An aspartate in an acidic loop is the landmark of this site on a cupin type-2 domain-containing protein from Bacteria candidate phyla. The binder is an antibody Fv, numbered sequentially along each chain. Every structure and binding effect described here is calculated, and none is measured.

Target: MINRVFEFTHPALPGVSVFALGTETEIGKRQEVLVCIPPNGTIPLHKHSVDAEMYIVHGTATLLSDDSELDGAVVATGTRVFFQKSMNHGFKAGDKGMKFISRNNGIVNADSQKWDIEFAAV

Starting Fv: VH: QVQLVQSGSELKKPGASVKVSCKASGYILTDHKLNWVRQAPGQGLEWMGWIRTVIGEPTYAQGFTGRFVFSLDTSVSTAYLQISSLKAEDTAVYYCARTDKVQVGNIPLTTAMGVWGQGTTVTVSS VL: DIQMTQSPSTLSASVGDRVTITCRASQSVGDRLAWYQQKPGKAPKLLIYKASNLASGVPSRFSGSGSGTEFTLTISSLQPDDFATYYCQQDYGLTVTFGQGTKLEIK

Folding the sequences together gives this model.
Amino acid sequence: MINRVFEFTHPALPGVSVFALGTETEIGKRQEVLVCIPPNGTIPLHKHSVDAEMYIVHGTATLLSDDSELDGAVVATGTRVFFQKSMNHGFKAGDKGMKFISRNNGIVNADSQKWDIEFAAV
Amino acid sequence: QVQLVQSGSELKKPGASVKVSCKASGYILTDHKLNWVRQAPGQGLEWMGWIRTVIGEPTYAQGFTGRFVFSLDTSVSTAYLQISSLKAEDTAVYYCARTDKVQVGNIPLTTAMGVWGQGTTVTVSS
Amino acid sequence: DIQMTQSPSTLSASVGDRVTITCRASQSVGDRLAWYQQKPGKAPKLLIYKASNLASGVPSRFSGSGSGTEFTLTISSLQPDDFATYYCQQDYGLTVTFGQGTKLEIK
Repeated sequence: MINRVFEFTHPALPGVSVFALGTETEIGKRQEVLVCIPPNGTIPLHKHSVDAEMYIVHGTATLLSDDSELDGAVVATGTRVFFQKSMNHGFKAGDKGMKFISRNNGIVNADSQKWDIEFAAV
Repeated sequence: QVQLVQSGSELKKPGASVKVSCKASGYILTDHKLNWVRQAPGQGLEWMGWIRTVIGEPTYAQGFTGRFVFSLDTSVSTAYLQISSLKAEDTAVYYCARTDKVQVGNIPLTTAMGVWGQGTTVTVSS
Repeated sequence: DIQMTQSPSTLSASVGDRVTITCRASQSVGDRLAWYQQKPGKAPKLLIYKASNLASGVPSRFSGSGSGTEFTLTISSLQPDDFATYYCQQDYGLTVTFGQGTKLEIK
């Protein structure tokens, strides 16, 4: 069986694609997404009301983080990154872009069209 | 080899502006956060804020959110501190300082300010 | 903001002495604590990062310890080159703060 997954975009995340991983009947129940950041693309500092677990599967990015040790760290394929709820984080992708799989409890809900995302003030 | 070289001393009158430069060499400016630190005569070190050089985003310490502006020109590997509406209490040495990293396994994690500019003295007097 | 308090403010010591300088944070900073040495007219020099890690090129007579709210810089056998002002610095969370400094003077 071959299925198309749903693709989301966000106005504040130009060039970033988010793919809900699962069947159509599982959308909104499971919070496993593939996030694709274009070459040199940015996900600005933001936070969620839940923990975020991420696995880098392609490319590289520089982390933006409220955690001083992580802020400026470079992550690449095979890296696991974990952010506690309410911690601001973001990414500056390298020249090949960056892709990660996120496991979480409701950052994106396709059924309600809602994002649990709060961008830091500019 | 890795170094930060700052512009020379400045003598200014109250109400003027000053722009301090900090040129990075021996490394890629956008690979490390850059801090600005002030030291008034006979006083301790005071963190003014940093700029996330990878995205050009400044963060200012409390008390530095008005007249102080951090910026970059990546084409010449240079960071800038601009101070407007200068006051006598702005008389100080201003340092730029790079947040360093160390490899922990395969991940470069941040440590502390390991590379400092030589400092720029700004004197504000009538 | 996290306040960093050093003690003592001034310390007089002789070459060969073992000296300790303490730094207290107003709240826990984990291990995000650094120590710097500054001589008159010079930029600060990093000695210790992450509470206990010796920076490259720093003599092994320098050591750091502590976590949370209390930290110590120790010089095991004071040398003439060690007379300077020492600062602790936290970078936990969103802000960076320095201690007020400890001046180490020759007795």

That aspartate, target Asp71, starts out in salt bridges with heavy Lys33 and Arg52. Along the same target loop, Glu69 pairs with light Lys50, Ser68 hydrogen-bonds to the backbone of light Asp91, and the Gly72 backbone accepts a hydrogen bond from heavy Lys101. Heavy Val54 and Ile55 rest on a neighboring patch formed by target Thr62, Leu64 and Lys92.

## Heavy 108 and light 94

Heavy Pro108Ala + light Leu94Thr comes out ahead of the starting design in the prediction. In CDR-H3, the proline only grazes target Ala73 and Val74, whereas the alanine packs against Val74 and forms a backbone hydrogen bond with it. Alanine has the amide hydrogen that proline lacks, which may help it pair with the strand. Heavy Asn106 and Ile107 also reach the target, at Thr77 and at Val75 and Thr79 respectively, while heavy Leu109 and Thr110 give up contacts with Glu69. Light Thr94 sits against target Asp66, as the leucine does. The changes share the credit, and both carry forward in the new incumbent.

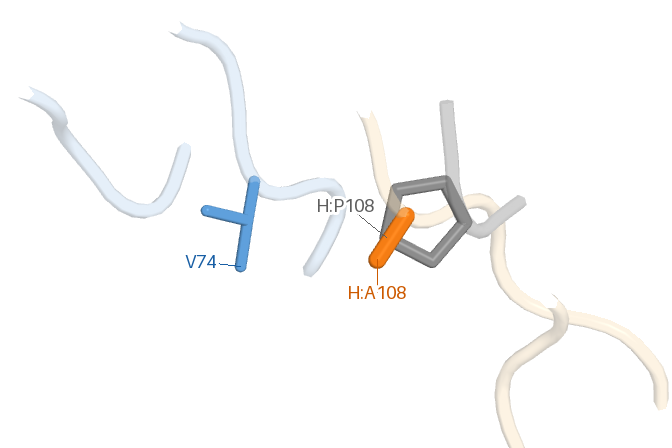
Heavy Pro108Ala beside target Val74, with the old side chain in gray, the new one in orange and the target in blue. In every panel, a dashed line is a polar contact in that particular model; the text goes by what most predictions agree on, which may be fewer bonds.

## Heavy 32 and 108

Heavy His32Tyr + heavy Ala108Asp scores below the incumbent. Neither residue at heavy 32 makes steady contact with the target. Asp108 loses the bond and packing with target Val74, and heavy Asn106 lets go of Thr77. An amide hydrogen is apparently not enough here: a carboxylate may be ill suited to this nonpolar stretch, though an indirect effect of the tyrosine remains possible.

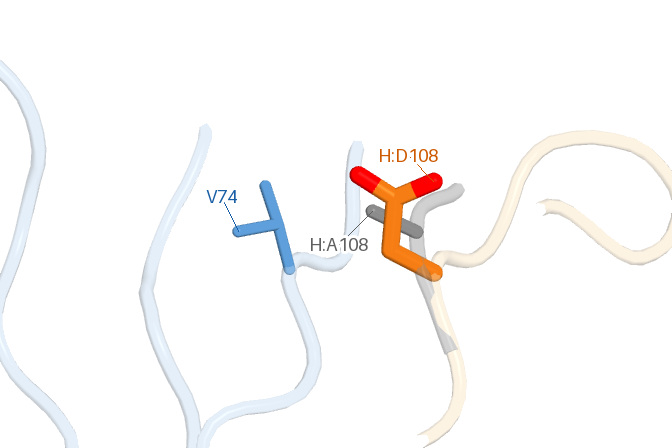
Heavy Ala108Asp next to target Val74.

## Heavy 33 and 101

The calculation strongly disfavors heavy Lys33Ile + heavy Lys101Asp, and finds no reliable placement for the Fv. Isoleucine cannot replace the salt bridge to target Asp71, and aspartate cannot donate the lysine's hydrogen bond to Gly72. Trading positive charge for negative beside an acidic loop is a plausible cause, but the changes cannot be weighed separately.

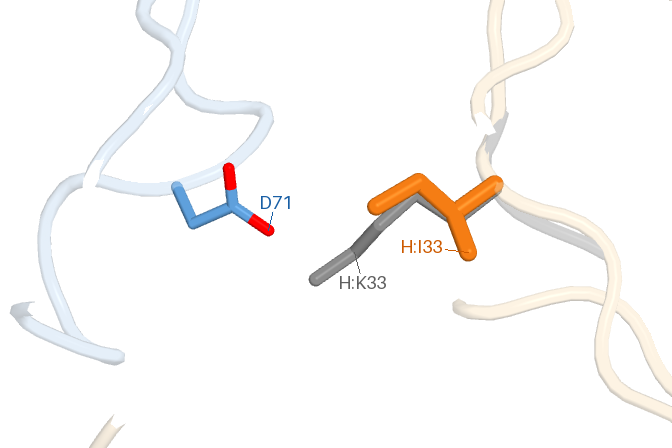
Heavy Lys33Ile near target Asp71, with the mutant laid onto the incumbent's pose.

## Heavy 33 and light 32

Heavy Lys33Gly + light Arg32Glu is predicted to be severely damaging, and the docking becomes uncertain. Glycine leaves no side chain to meet target Asp71. Light Arg32 packs against and hydrogen-bonds to target Ser68 in the incumbent, and a glutamate there would probably be repelled by nearby Glu69. Both mutants lacking heavy Lys33 fare badly, although each carries another suspect change.

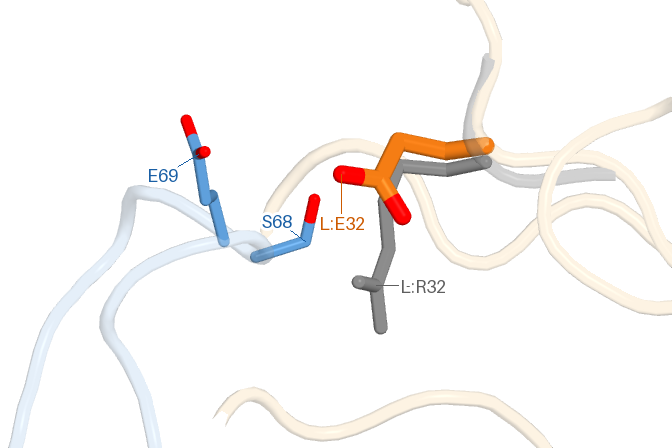
Light Arg32Glu near target Ser68 and Glu69, superimposed on the incumbent's pose.

## Heavy 52 and light 93

Heavy Arg52Asn + light Gly93Ala falls far behind in the prediction, with no trustworthy complex to inspect. Asparagine is shorter than arginine and neutral, so it cannot keep the salt bridge to target Asp71. Light Gly93 only brushes target Asp66 and Ser68. The lost charge is the likelier cause, though a methyl group could also disturb CDR-L3.

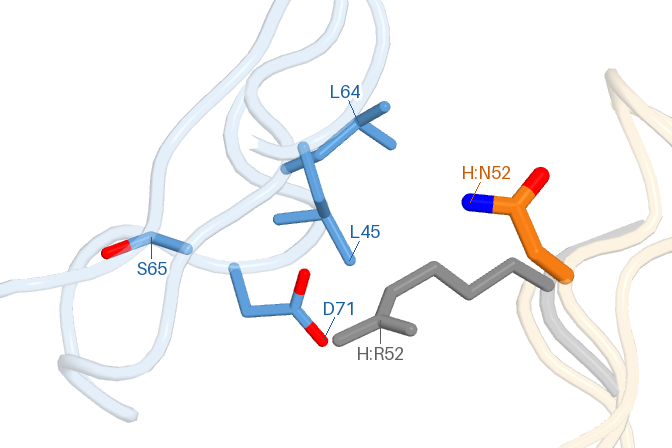
Heavy Arg52Asn placed in the incumbent's pose, with target Leu45, Leu64, Ser65 and Asp71.

## Heavy 54 and 101

Heavy Val54Ile + heavy Lys101Pro is computed to be unfavorable. The isoleucine lies against target Thr62 and Lys92 just as the valine does, finding no new partner. Proline forfeits the hydrogen bond to target Gly72, and the packing of heavy Ile107 on Val75 and light Arg32 on Ser68 also goes. I suspect the proline, which removes a donor and constrains CDR-H3.

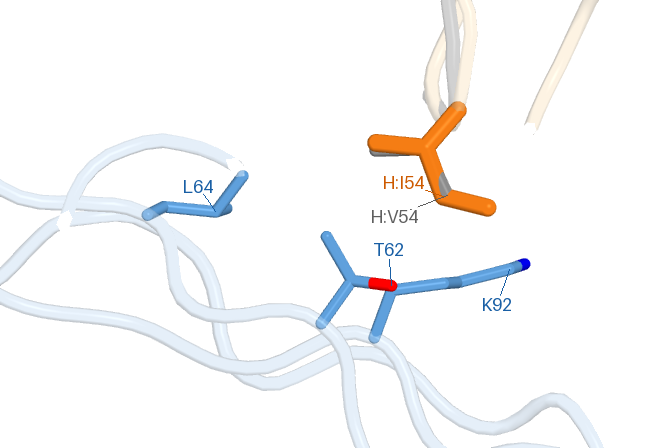
Heavy Val54Ile against target Thr62, Leu64 and Lys92.

## Heavy 54 and 106

Heavy Val54Arg + heavy Asn106Asp scores far below the incumbent and yields no dependable binding mode. Arginine would bring a long cation up against target Lys92, where valine packs compactly. Aspartate lacks the side-chain donor that asparagine can offer the backbone of target Thr77. Either could be responsible.

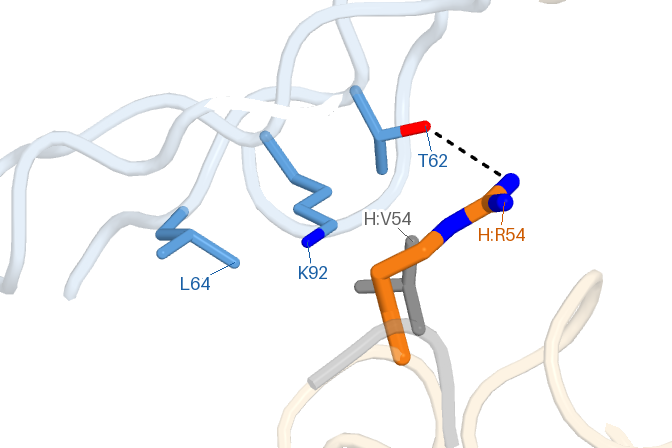
Heavy Val54Arg with target Thr62, Leu64 and Lys92.

## Heavy 106 and 108

Heavy Asn106Leu + heavy Ala108Pro is disfavored by the calculation. The leucine keeps neither the asparagine's packing on target Ala76 nor its bond to Thr77. The restored proline loses the backbone bond to Val74, and heavy Ile107 slips off Val75. CDR-H3 seems to peel away from the strand, and both changes may contribute.

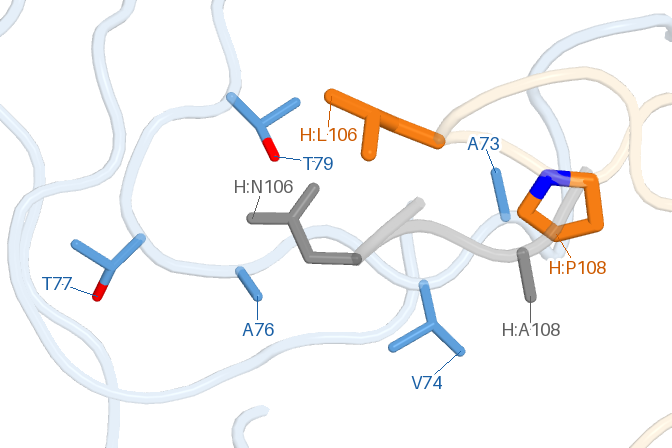
Heavy Asn106Leu and Ala108Pro alongside target Ala73, Val74, Ala76, Thr77 and Thr79.

## Heavy 101 and 108

In the prediction, heavy Lys101Arg + heavy Ala108Pro comes out behind. Arginine preserves both the charge and the hydrogen bond to target Gly72. Proline packs on target Ala73 but drops the Val74 bond, and heavy Asn106 and Ile107 lose their hold on Thr77, Val75 and Thr79. This points toward the proline, without clearing the arginine.

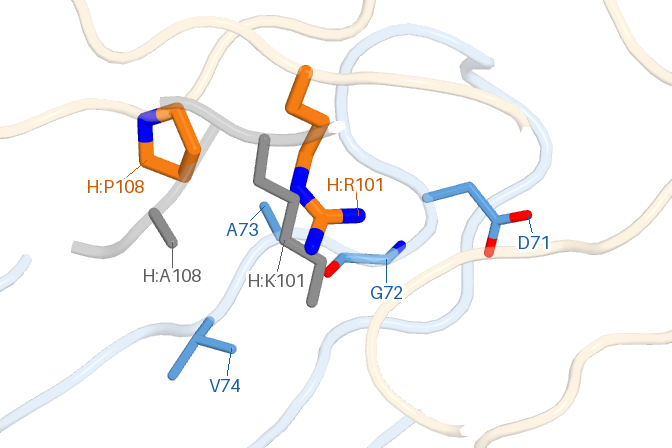
Heavy Lys101Arg and Ala108Pro by target Asp71, Gly72, Ala73 and Val74.

## Light 92

Light Tyr92Trp is predicted to be tolerated, scoring about level with the incumbent. Either ring only skims target Ser68, so the larger one presumably has little to gain or disrupt. The tyrosine stays.

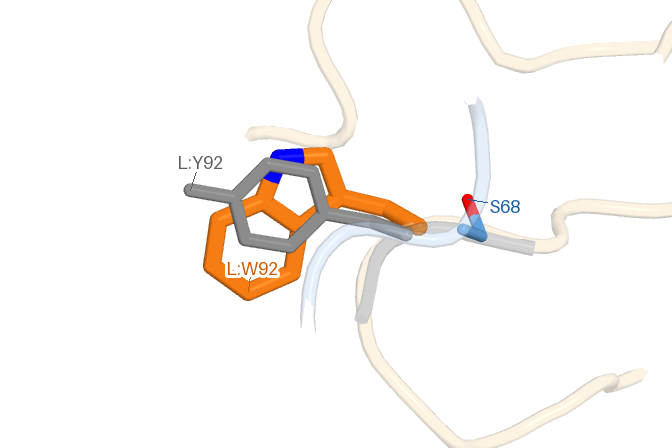
Light Tyr92Trp near target Ser68.

## Heavy 110

Heavy Thr110Phe is computed to be highly unfavorable. The threonine hydrogen-bonds to the backbone of target Ser68 and packs on Gly72. Phenylalanine spreads over Asp71, Gly72 and Ala73 and makes a backbone bond with Glu69, but loses the Ser68 bond. Heavy Lys101 also releases Gly72, Asn106 releases Thr77, and Ile107 leaves Val75. The bulky ring seems to buy its packing at the cost of polar contacts.

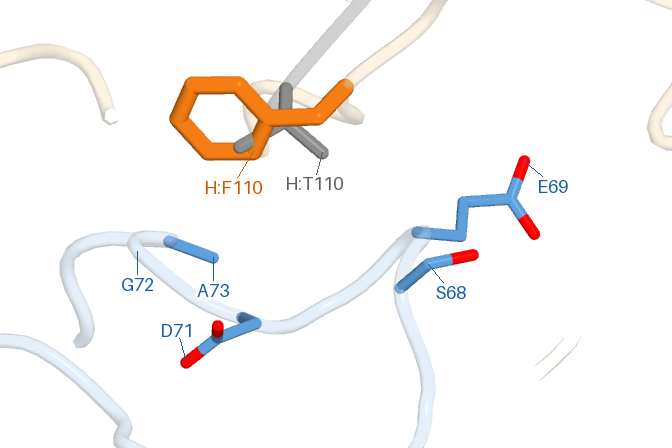
Heavy Thr110Phe among target Ser68, Glu69, Asp71, Gly72 and Ala73.

## Heavy 110 again

Heavy Thr110Asn is favored by the calculation and becomes the incumbent. Asparagine keeps the bond to the target Ser68 backbone and adds one to the Asp71 backbone. It also packs on Glu69 and pairs with it through the main chain, while heavy Leu109 returns to Glu69. Phenylalanine makes that main-chain bond too, so the advantage more likely lies in a small amide that can satisfy the loop's backbone. Heavy Asn106 and Ile107 lose their contacts with Thr77, Val75 and Thr79, which suggests that these are expendable.

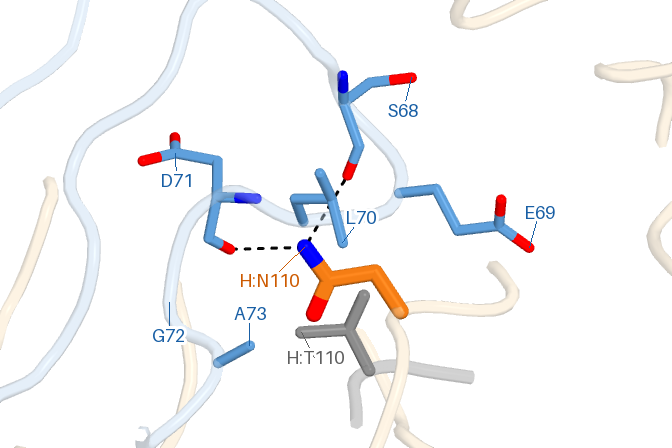
Heavy Thr110Asn with target Ser68, Glu69, Leu70, Asp71, Gly72 and Ala73.

## Light 50

Light Lys50Arg scores well below the new incumbent. The salt bridge to target Glu69 survives, and heavy Asn106 and Ile107 even pick up contacts with Thr79. The contacts do not explain so large a drop.

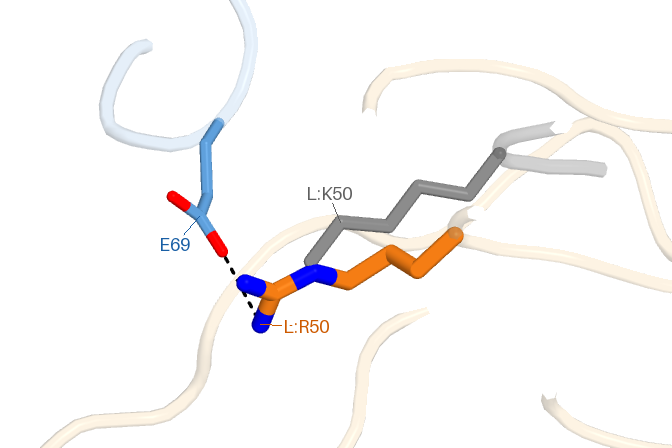
Light Lys50Arg facing target Glu69.

## Heavy 52

Heavy Arg52Leu is predicted to be very damaging, leaving the Fv without a convincing position. Leucine offers hydrocarbon but no charge to target Asp71. This change stands alone and echoes the asparagine mutant, so the arginine's salt bridge is probably central.

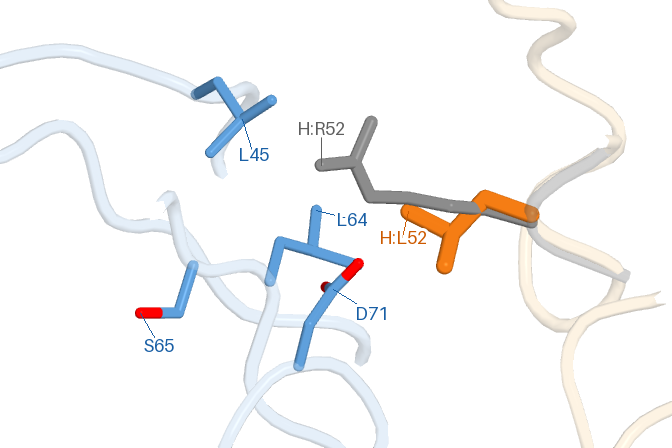
Heavy Arg52Leu overlaid on the incumbent's pose, with target Leu45, Leu64, Ser65 and Asp71.

## What the target wants

The best design overall carries heavy Pro108Ala + heavy Thr110Asn + light Leu94Thr. It comes out far ahead of the start in the prediction, with moderate confidence in the modelled interface.

Final Fv: VH: QVQLVQSGSELKKPGASVKVSCKASGYILTDHKLNWVRQAPGQGLEWMGWIRTVIGEPTYAQGFTGRFVFSLDTSVSTAYLQISSLKAEDTAVYYCARTDKVQVGNIALNTAMGVWGQGTTVTVSS VL: DIQMTQSPSTLSASVGDRVTITCRASQSVGDRLAWYQQKPGKAPKLLIYKASNLASGVPSRFSGSGSGTEFTLTISSLQPDDFATYYCQQDYGTTVTFGQGTKLEIK

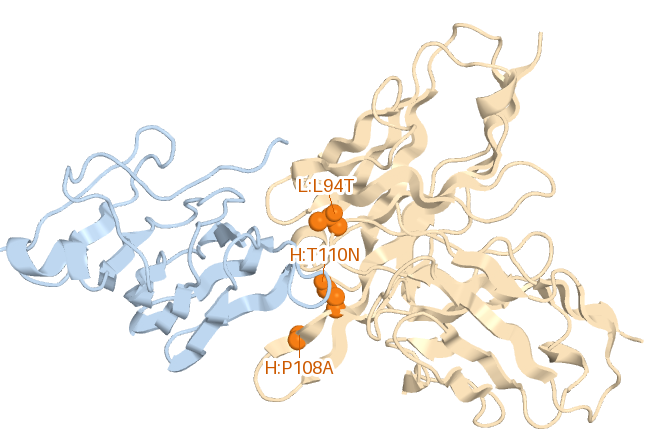
The final complex, with the target in pale blue, the Fv in pale orange and the changed side chains as orange spheres.

The predictions favor positive charge around the target's acidic loop: heavy Arg52 and Lys33 at Asp71, light Lys50 and Arg32 at Glu69, and heavy Lys101 at the Gly72 backbone. Changes made alone support Arg52 and Lys50, while the case for the others rests on paired changes. Heavy 110 is best served by a small polar side chain that hydrogen-bonds to the loop's backbone.

At the margins, the calculations favor keeping compact hydrophobic residues at heavy 54 and 55, against target Thr62, Leu64 and Lys92. They also lean toward alanine over proline or aspartate at heavy 108, although its Val74 bond is not among the final design's steady contacts. Light Thr94 rests on target Asp66, and light 92 accepts either aromatic tried.

They argue against stripping or reversing the charges facing the loop, putting a bulky ring at heavy 110, and assuming that arginine can stand in for lysine.